Biochemist: This site poses a mixed problem. Greasy and aromatic side chains sit among lysines and an arginine at one end, while acidic residues line a helix at the other. A binder has to bury the first kind and answer both charges. The target is ribosome-binding factor A from Petrotogaceae, possibly one domain of it: MSEFRKKMIESEIMKLFNKSYYTLRDPELKGHMVNTNYVKLAKDKSYVDVYVSALDGDMEKIVKKLNKAQGFFRKIIAENIRMFKVPEVRFHIDQGLQASVKVHKLLDSIEYSDENKDEQDDKSDE
The starting binder, a 94-residue minibinder, is: EEEEEEEEEEEEEEFEEGKSKEEILEQLRQDIEEIIRLILRLIRALRRLKRRLREAEGEEREEIERMIERVERAIAFLLRMLRSNLRIYEDFKQ

Modelled complex:
Amino acid sequence: MSEFRKKMIESEIMKLFNKSYYTLRDPELKGHMVNTNYVKLAKDKSYVDVYVSALDGDMEKIVKKLNKAQGFFRKIIAENIRMFKVPEVRFHIDQGLQASVKVHKLLDSIEYSDENKDEQDDKSDE
Amino acid sequence: EEEEEEEEEEEEEEFEEGKSKEEILEQLRQDIEEIIRLILRLIRALRRLKRRLREAEGEEREEIERMIERVERAIAFLLRMLRSNLRIYEDFKQ
Repeated sequence: MSEFRKKMIESEIMKLFNKSYYTLRDPELKGHMVNTNYVKLAKDKSYVDVYVSALDGDMEKIVKKLNKAQGFFRKIIAENIRMFKVPEVRFHIDQGLQASVKVHKLLDSIEYSDENKDEQDDKSDE
Repeated sequence: EEEEEEEEEEEEEEFEEGKSKEEILEQLRQDIEEIIRLILRLIRALRRLKRRLREAEGEEREEIERMIERVERAIAFLLRMLRSNLRIYEDFKQ
């Protein structure tokens, strides 16, 4: 498979999966903004590795849920992408973004620190 | 007893589908708005961290530099998510 075609399939899978997260009523996905960041299709097309993140969710629970639903995602691929063989779908936590994905915690720590620092400066005059 | 790794056919959890187009578009609108608000808060936090950096030394300086990197990565992530959500919104609106 050419590198160009492989990258096109990976991009299409990413778009299809990101759209699918909005069609579902699953409580583990609700409000967490689950996103597929990138996709790696195996050279022999036997599997596709899908790397996901979420805004504030428990990523281990989310990934476990997604992996239990592999058949649903394989069906999306089969219905929308012409491939000789439908790959096995394996979901993973995107470790490269994990530390920065918890945006609310990051903002809270910065904003809380600033408030305490400002209050501490006022109080230290006493 | 015979101990086999029984590969029970893993019961595939079915995702509950059935959201209407209107529900999907409303959720996308809400998510897009929240992403924008978070980006603006991160930009403000970045500005404050950069001001603190000018006065910081030693370990405090290194900690602020690590915070700046984390904020910049969060902004990049949210911009990517915003772009994806806008594309999805356009797809459903048609």

Structural biologist: Every structure and every verdict on binding here is computed; none is measured. In the starting model, binder helix 2 runs from target Y22 and M33 to the acidic E111 and D114. Helix 3 covers target L106, V103 and K19, and the loop near binder F15 meets target L24, R25 and F72.

Biochemist: Start in that loop. Is binding gained or reduced with E to S at position 16?

Structural biologist: Neither; it's predicted to be unchanged, so the parent sequence stays. E16 pairs backbone to backbone with target R25. S16 loses that and rests on target F72 instead, while neighboring F15 gives up some packing. One contact probably offsets the other.

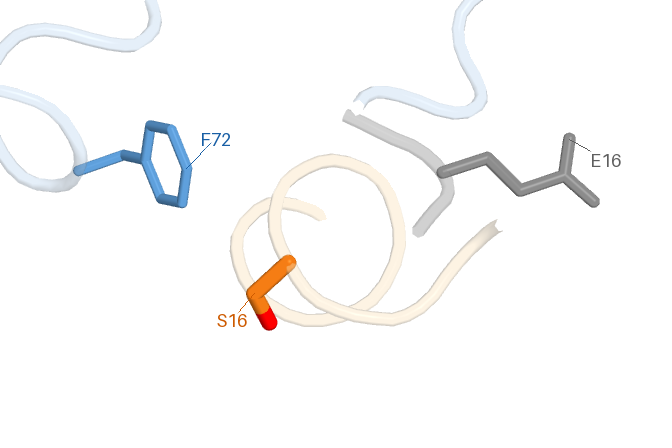
Close-up of E to S at position 16 near target F72, with the old side chain gray, the new one orange, the target blue, and the old binder laid onto the new pose. Here and below, any dashes link polar atoms that lie close in one sampled model; the text counts only contacts that most of the models share.

Biochemist: Next, four edits together: E to T at position 12 in helix 1, I to Q at 35 and L to D at 38 in helix 2, and R to F at 87 in helix 3. Do they raise, lower or preserve binding to the target?

Structural biologist: They are predicted to preserve it. T12 drops E12's contacts with target A69 and G71, and F87 touches nothing steadily. Q35 still packs on target M33, as I35 does. D38 gives up target L55 but hydrogen-bonds to target H104, a polar partner that may make up for lost greasy contact.

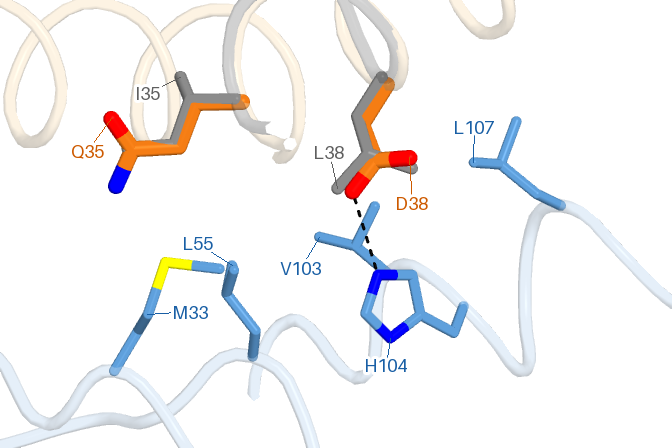
Close-up of L to D at position 38 and I to Q at position 35, with target M33, L55, V103, H104 and L107.

Biochemist: How would E to R at position 10, E to W at 16, R to F at 73 and S to L at 84 change the interaction with the target?

Structural biologist: They likely wouldn't change it, by this prediction. W16 swaps the backbone pairing with target R25 for packing on target L24 and A69. In helix 3, F73 gains target L97, S100 and V101, and L84 packs on target N18. R10, in helix 1, finds no steady partner. The contacts don't explain why the added packing earns nothing.

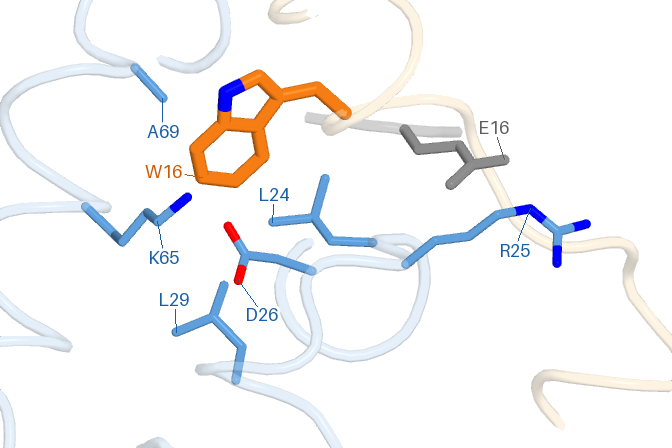
Close-up of E to W at position 16, with target L24, R25, D26, L29, K65 and A69.

Biochemist: Now E to L at position 14, F to G at 15, K to E at 19 and I to V at 35. Is binding gained or reduced?

Structural biologist: Gained, according to the prediction, and all four edits carry forward into a new parent sequence. G15 abandons F15's broad packing, which included target L24, L29 and F72. K19 sits on target T23 and R25; E19 keeps R25, pairs backbone to backbone with T23 and forms a salt bridge with target K30. A negative charge plausibly suits this basic corner better than a positive one, though the edits aren't separated. V35 still packs on target M33, and L14 has no steady contact yet.

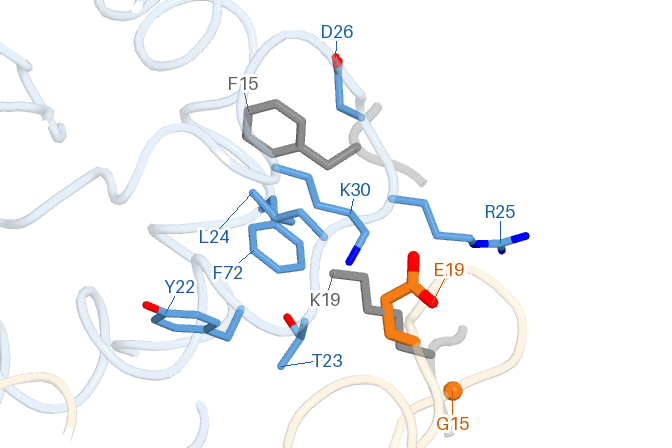
Close-up of K to E at position 19 and F to G at position 15, with target Y22, T23, L24, R25, D26, K30 and F72.

Biochemist: From that parent, take E to L at position 16, E to A at 19, I to H at 24 and R to D at 52. Do they raise, lower or preserve binding?

Structural biologist: They are predicted to lower it, by a large margin. A19 has no steady contact, so the salt bridge to target K30 is gone. L16 gains target L24. H24, in helix 2, hydrogen-bonds to the backbone of target Y22 but no longer packs on its ring. D52 pairs with target K117, which R52 faces with like charge. Losing the acid at 19 may contribute, but no single edit can be blamed.

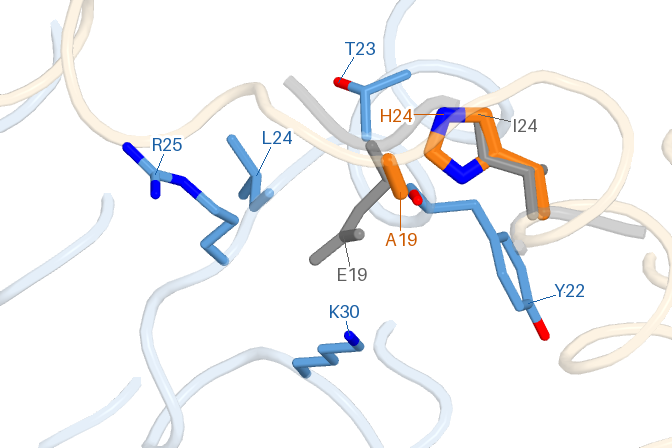
Close-up of E to A at position 19 and I to H at position 24, with target Y22, T23, L24, R25 and K30.

Biochemist: How would M to R at position 67, L to A at 78, S to R at 84 and F to R at 92, all in helix 3, change the interaction?

Structural biologist: They would weaken it greatly, the prediction says. M67 packs on target I110, L78 on V103, and F92 on K19 and T23; their replacements keep only glancing contact or none. R84 holds target N35 and adds a hydrogen bond to the backbone of T36. The whole binder also shifts. Trading greasy side chains for charge or a small stub likely costs buried surface.

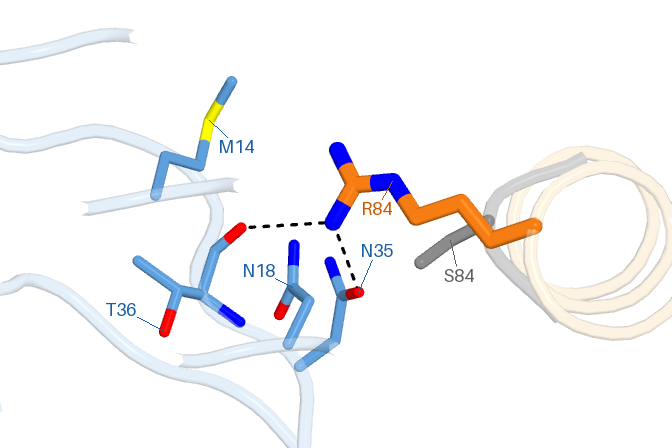
Close-up of S to R at position 84, with target M14, N18, N35 and T36.

Biochemist: In helix 2, consider I to V at position 24, Q to W at 27, L to V at 42 and R to K at 48. Is binding gained or reduced?

Structural biologist: Reduced, as predicted. Yet the contacts look nearly intact: V24 keeps target Y22 but loses T23, W27 adds target K30, V42 stays on target L107, and K48 keeps its salt bridge to target D114. The backbone pairing between E19 and target T23 disappears. Nothing here clearly accounts for the drop.

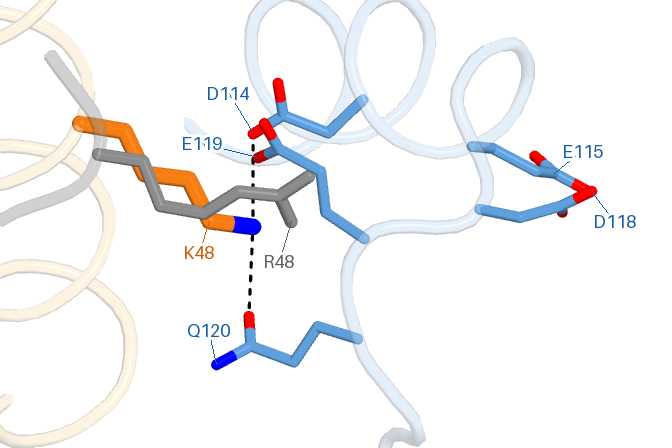
Close-up of R to K at position 48, with target D114, E115, D118, E119 and Q120.

Biochemist: That lysine returns in the next design: V to E at position 35, R to K at 41, R to K at 48 and R to K at 70. Do these raise, lower or preserve binding?

Structural biologist: The prediction is that they preserve it. E35 still packs on target M33, and K70 on target L106. K41 keeps target L107 but loses R41's salt bridge with E111. K48 moves its salt bridge from target D114 to D118. With several acids nearby, either basic side chain can probably find a partner.

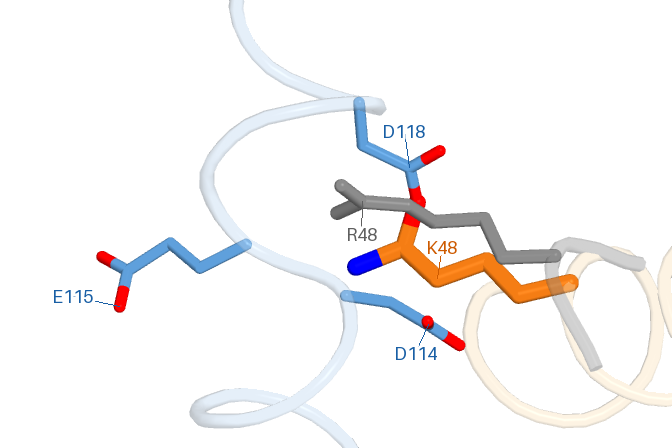
Close-up of R to K at position 48, with target D114, E115 and D118.

Biochemist: How would E to D at position 19, E to R at 34, L to R at 38 and I to L at 88 change the interaction with the target?

Structural biologist: They would weaken it, by prediction. D19 keeps the salt bridge to target K30 but loses R25 and the backbone pairing with T23. R34 and R38 both reach target D56, while R38 drops target H104. L88 repeats I88's contacts with target N18, K19 and Y22. The pose shifts too. Aspartate's shorter side chain may fit less well at 19, but the other edits blur that reading.

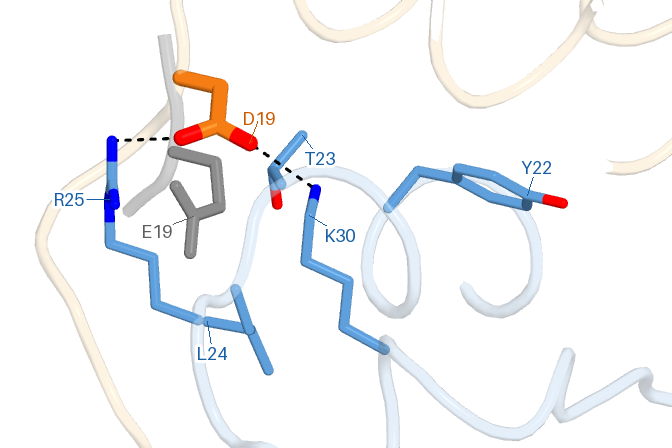
Close-up of E to D at position 19, with target Y22, T23, L24, R25 and K30.

Biochemist: Here is a single edit, L to P at position 42, within helix 2. Is binding gained or reduced?

Structural biologist: Neither; it's modelled as unchanged. P42 packs on target L107 just as L42 does, though the pose shifts and E19 loses its backbone pairing with target T23. Proline usually disturbs the middle of a helix, so this tolerance deserves caution. The contacts show only that the touch on L107 survives.

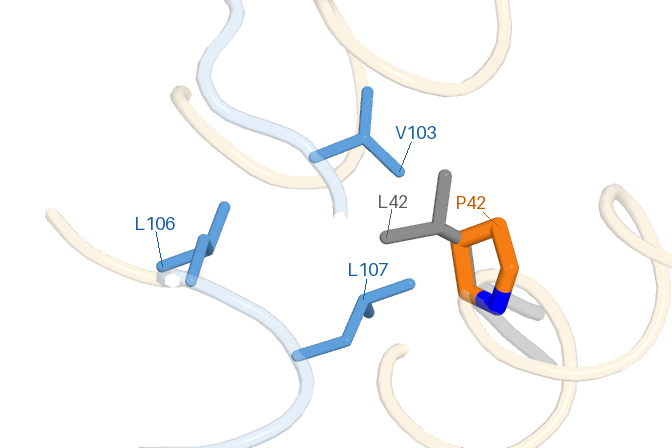
Close-up of L to P at position 42, with target V103, L106 and L107.

Biochemist: Back to the loop, with E to L at position 17 and E to W at 19, plus R to E at 87 and F to N at 92 in helix 3. Do they raise, lower or preserve binding?

Structural biologist: They are expected to lower it. W19 packs on target R25 and K30 and hydrogen-bonds to the backbone of L24, but it has no charge to pair with K30. L17's backbone hydrogen-bonds to target R25. E87 removes a like-charge clash with target K15 without gaining a steady contact. N92 barely reaches target K19 and loses T23. The missing acid and the missing aromatic ring may both matter.

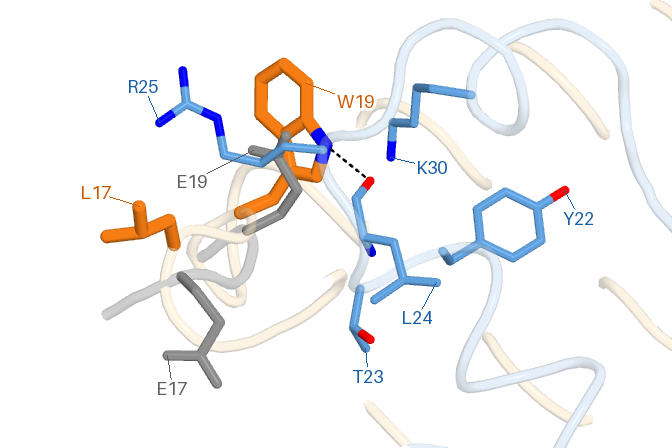
Close-up of E to W at position 19 and E to L at position 17, with target Y22, T23, L24, R25 and K30.

Biochemist: How would F to W at position 92, alone, near the end of helix 3, change the interaction?

Structural biologist: It would strengthen it, the prediction says, and W92 joins the parent sequence. F92 already packs on target K19 and T23. W92 keeps both and adds a side-chain hydrogen bond to the backbone of K19. This comes despite E19 losing its contacts with target T23 and R25. As the only edit, W92 gets the credit, probably because it pairs a larger aromatic surface with a polar group.

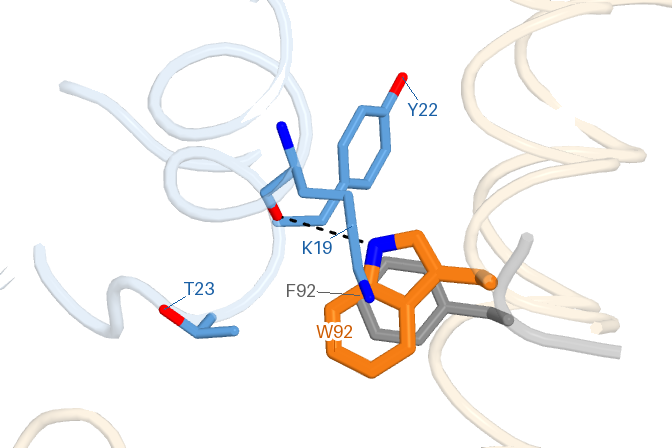
Close-up of F to W at position 92, with target K19, Y22 and T23.

Biochemist: With W92 in place, take E to A at position 4 and E to I at 6 in helix 1, and M to L at 81 and D to E at 91 in helix 3. Is binding gained or reduced?

Structural biologist: Neither; the prediction leaves it unchanged. Positions 4 and 6 have no steady target contact before or after. L81 stays on target M33, trading A54 and L55 for N35. E91 packs on target K19, as D91 does. These swaps largely preserve size or charge where contact exists, which may be why little moves.

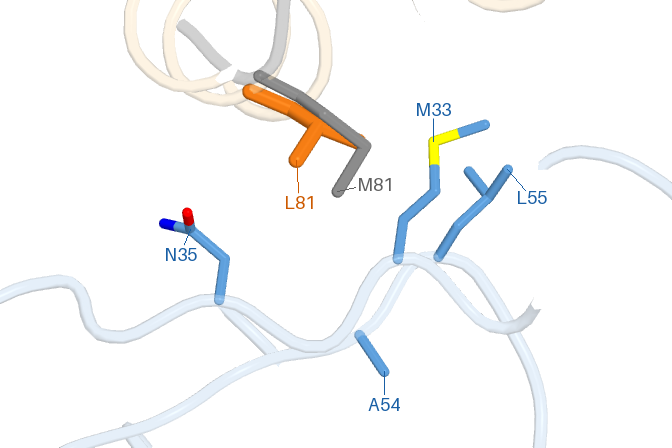
Close-up of M to L at position 81, with target M33, N35, A54 and L55.

Biochemist: Do R to K at position 37, L to R at 38, A to W at 74 and W to L at 92 raise, lower or preserve binding?

Structural biologist: They are predicted to lower it, and by a lot. W74, in helix 3, gains target L97, K102 and V103 and a hydrogen bond to the backbone of V101. L92 keeps only target K19, losing T23 and the hydrogen bond. R38 again swaps target H104 for a salt bridge with D56, and K37 touches nothing. The pose shifts, and L78 leaves target V103. Losing the tryptophan at 92 likely hurts, but the bundle hides its share.

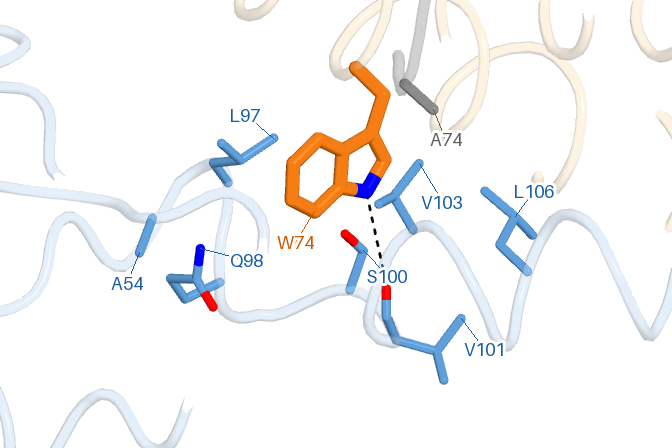
Close-up of A to W at position 74, with target A54, L97, Q98, S100, V101, V103 and L106.

Biochemist: How would E to Q at position 8 in helix 1, with L to M at 28, D to L at 31 and A to W at 45 in helix 2, change the interaction?

Structural biologist: They would weaken it, by this prediction. D31 hydrogen-bonds to target Y22 and packs on Y22 and M33; L31 has only target G31. M28 keeps Y22, and W45 keeps target I110 and adds E111. Q8 has no steady contact. N85 picks up a hydrogen bond to Y22, apparently without making up the difference. Losing the polar partner at 31 is a plausible cause, not an isolated one.

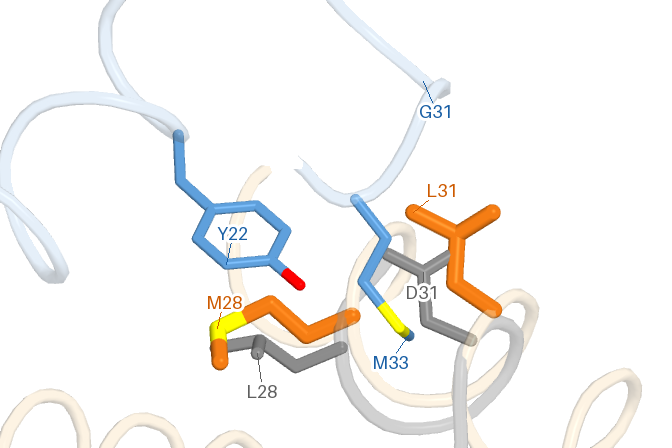
Close-up of D to L at position 31 and L to M at position 28, with target Y22, G31 and M33.

Biochemist: Consider E to Y at position 11, E to G at 17, L to A at 42 and R to Q at 70. Is binding gained or reduced?

Structural biologist: Gained, in the prediction, and all four edits enter the parent sequence. Y11, in helix 1, gives up E11's salt bridge with target K75 and packs on F72. G17 pairs backbone to backbone with target T23, and G15 now does so with R25. A42 still touches target L107, and Q70 adds V101 to L106. An aromatic ring against F72 is a sensible match, but the gain belongs to the group.

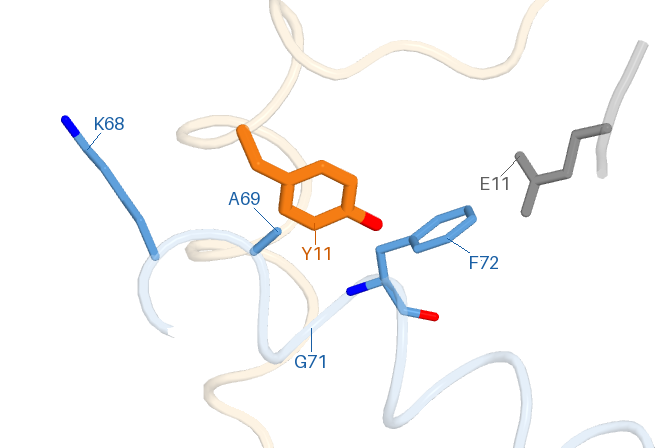
Close-up of E to Y at position 11, with target K68, A69, G71 and F72, and the old binder laid onto the new pose.

Biochemist: And Y to F at position 11, L to Y at 28, L to I at 78 and S to L at 84: do they raise, lower or preserve binding?

Structural biologist: They are predicted to lower it, by a large margin. F11 still packs on target F72, and Y28 on Y22. I78 barely touches target V103, where L78 packs firmly. L84 packs on target N35 but loses S84's hydrogen bond to it. The weaker fit at 78 and the lost polar contact at 84 may contribute; the edits can't be separated.

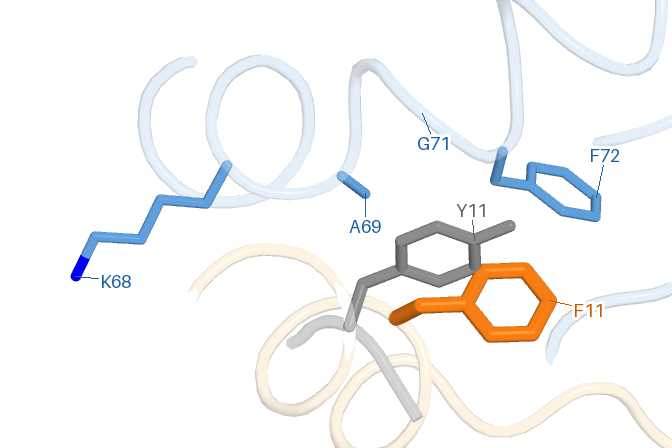
Close-up of Y to F at position 11, with target K68, A69, G71 and F72.

Biochemist: Which sequence stands as the overall best?

Structural biologist: The parent sequence carrying Y11, L14, G15, G17, E19, V35, A42, Q70 and W92. It is predicted to bind far better than the starting binder, with a confidently modelled interface: EEEEEEEEEEYEELGEGGESKEEILEQLRQDIEEVIRLILRAIRALRRLKRRLREAEGEEREEIERMIEQVERAIAFLLRMLRSNLRIYEDWKQ

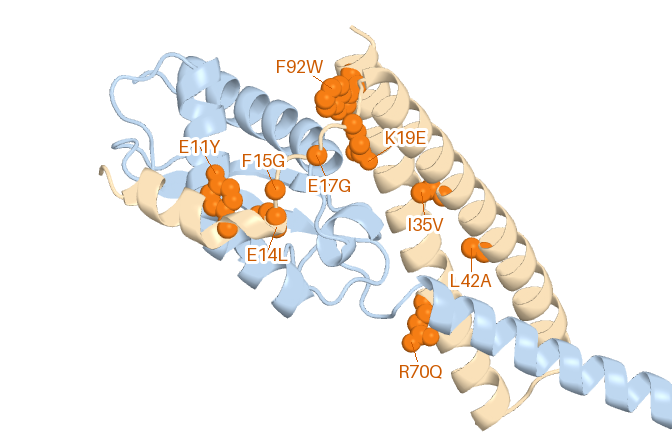
The whole final complex, with the target pale blue, the binder pale orange, and the side chains that differ from the start shown as orange spheres.

Biochemist: So what does this target want from a binder?

Structural biologist: The predictions favor a large aromatic at position 92, against target K19 and T23. Tryptophan is the one gain pinned to a single edit, and designs with R, N or L there all fare worse, though in bundles. At 19 they favor glutamate facing target K30; A, D and W each appear in weaker designs, again with other edits.

Along helix 2, they favor keeping D31 for target Y22 and a basic residue at 48 for the acidic helix, where R and K both make salt bridges. Arginine at 38 is best avoided: it appears in two weaker designs, although aspartate is tolerated in one. Position 35 is forgiving, since I, V, Q and E all reach target M33. Position 42 needs little bulk beside target L107.

In helix 3, leucine at 78 looks worth keeping against target V103, as both designs that replace it fall far behind. In helix 1, Y11 offers target F72 an aromatic partner, but its own share of the gain is unknown. The broader caution is that extra contacts alone don't guarantee a better prediction: the added tryptophan at 74 comes with a much weaker design, and the loop improves even as F15's wide packing disappears.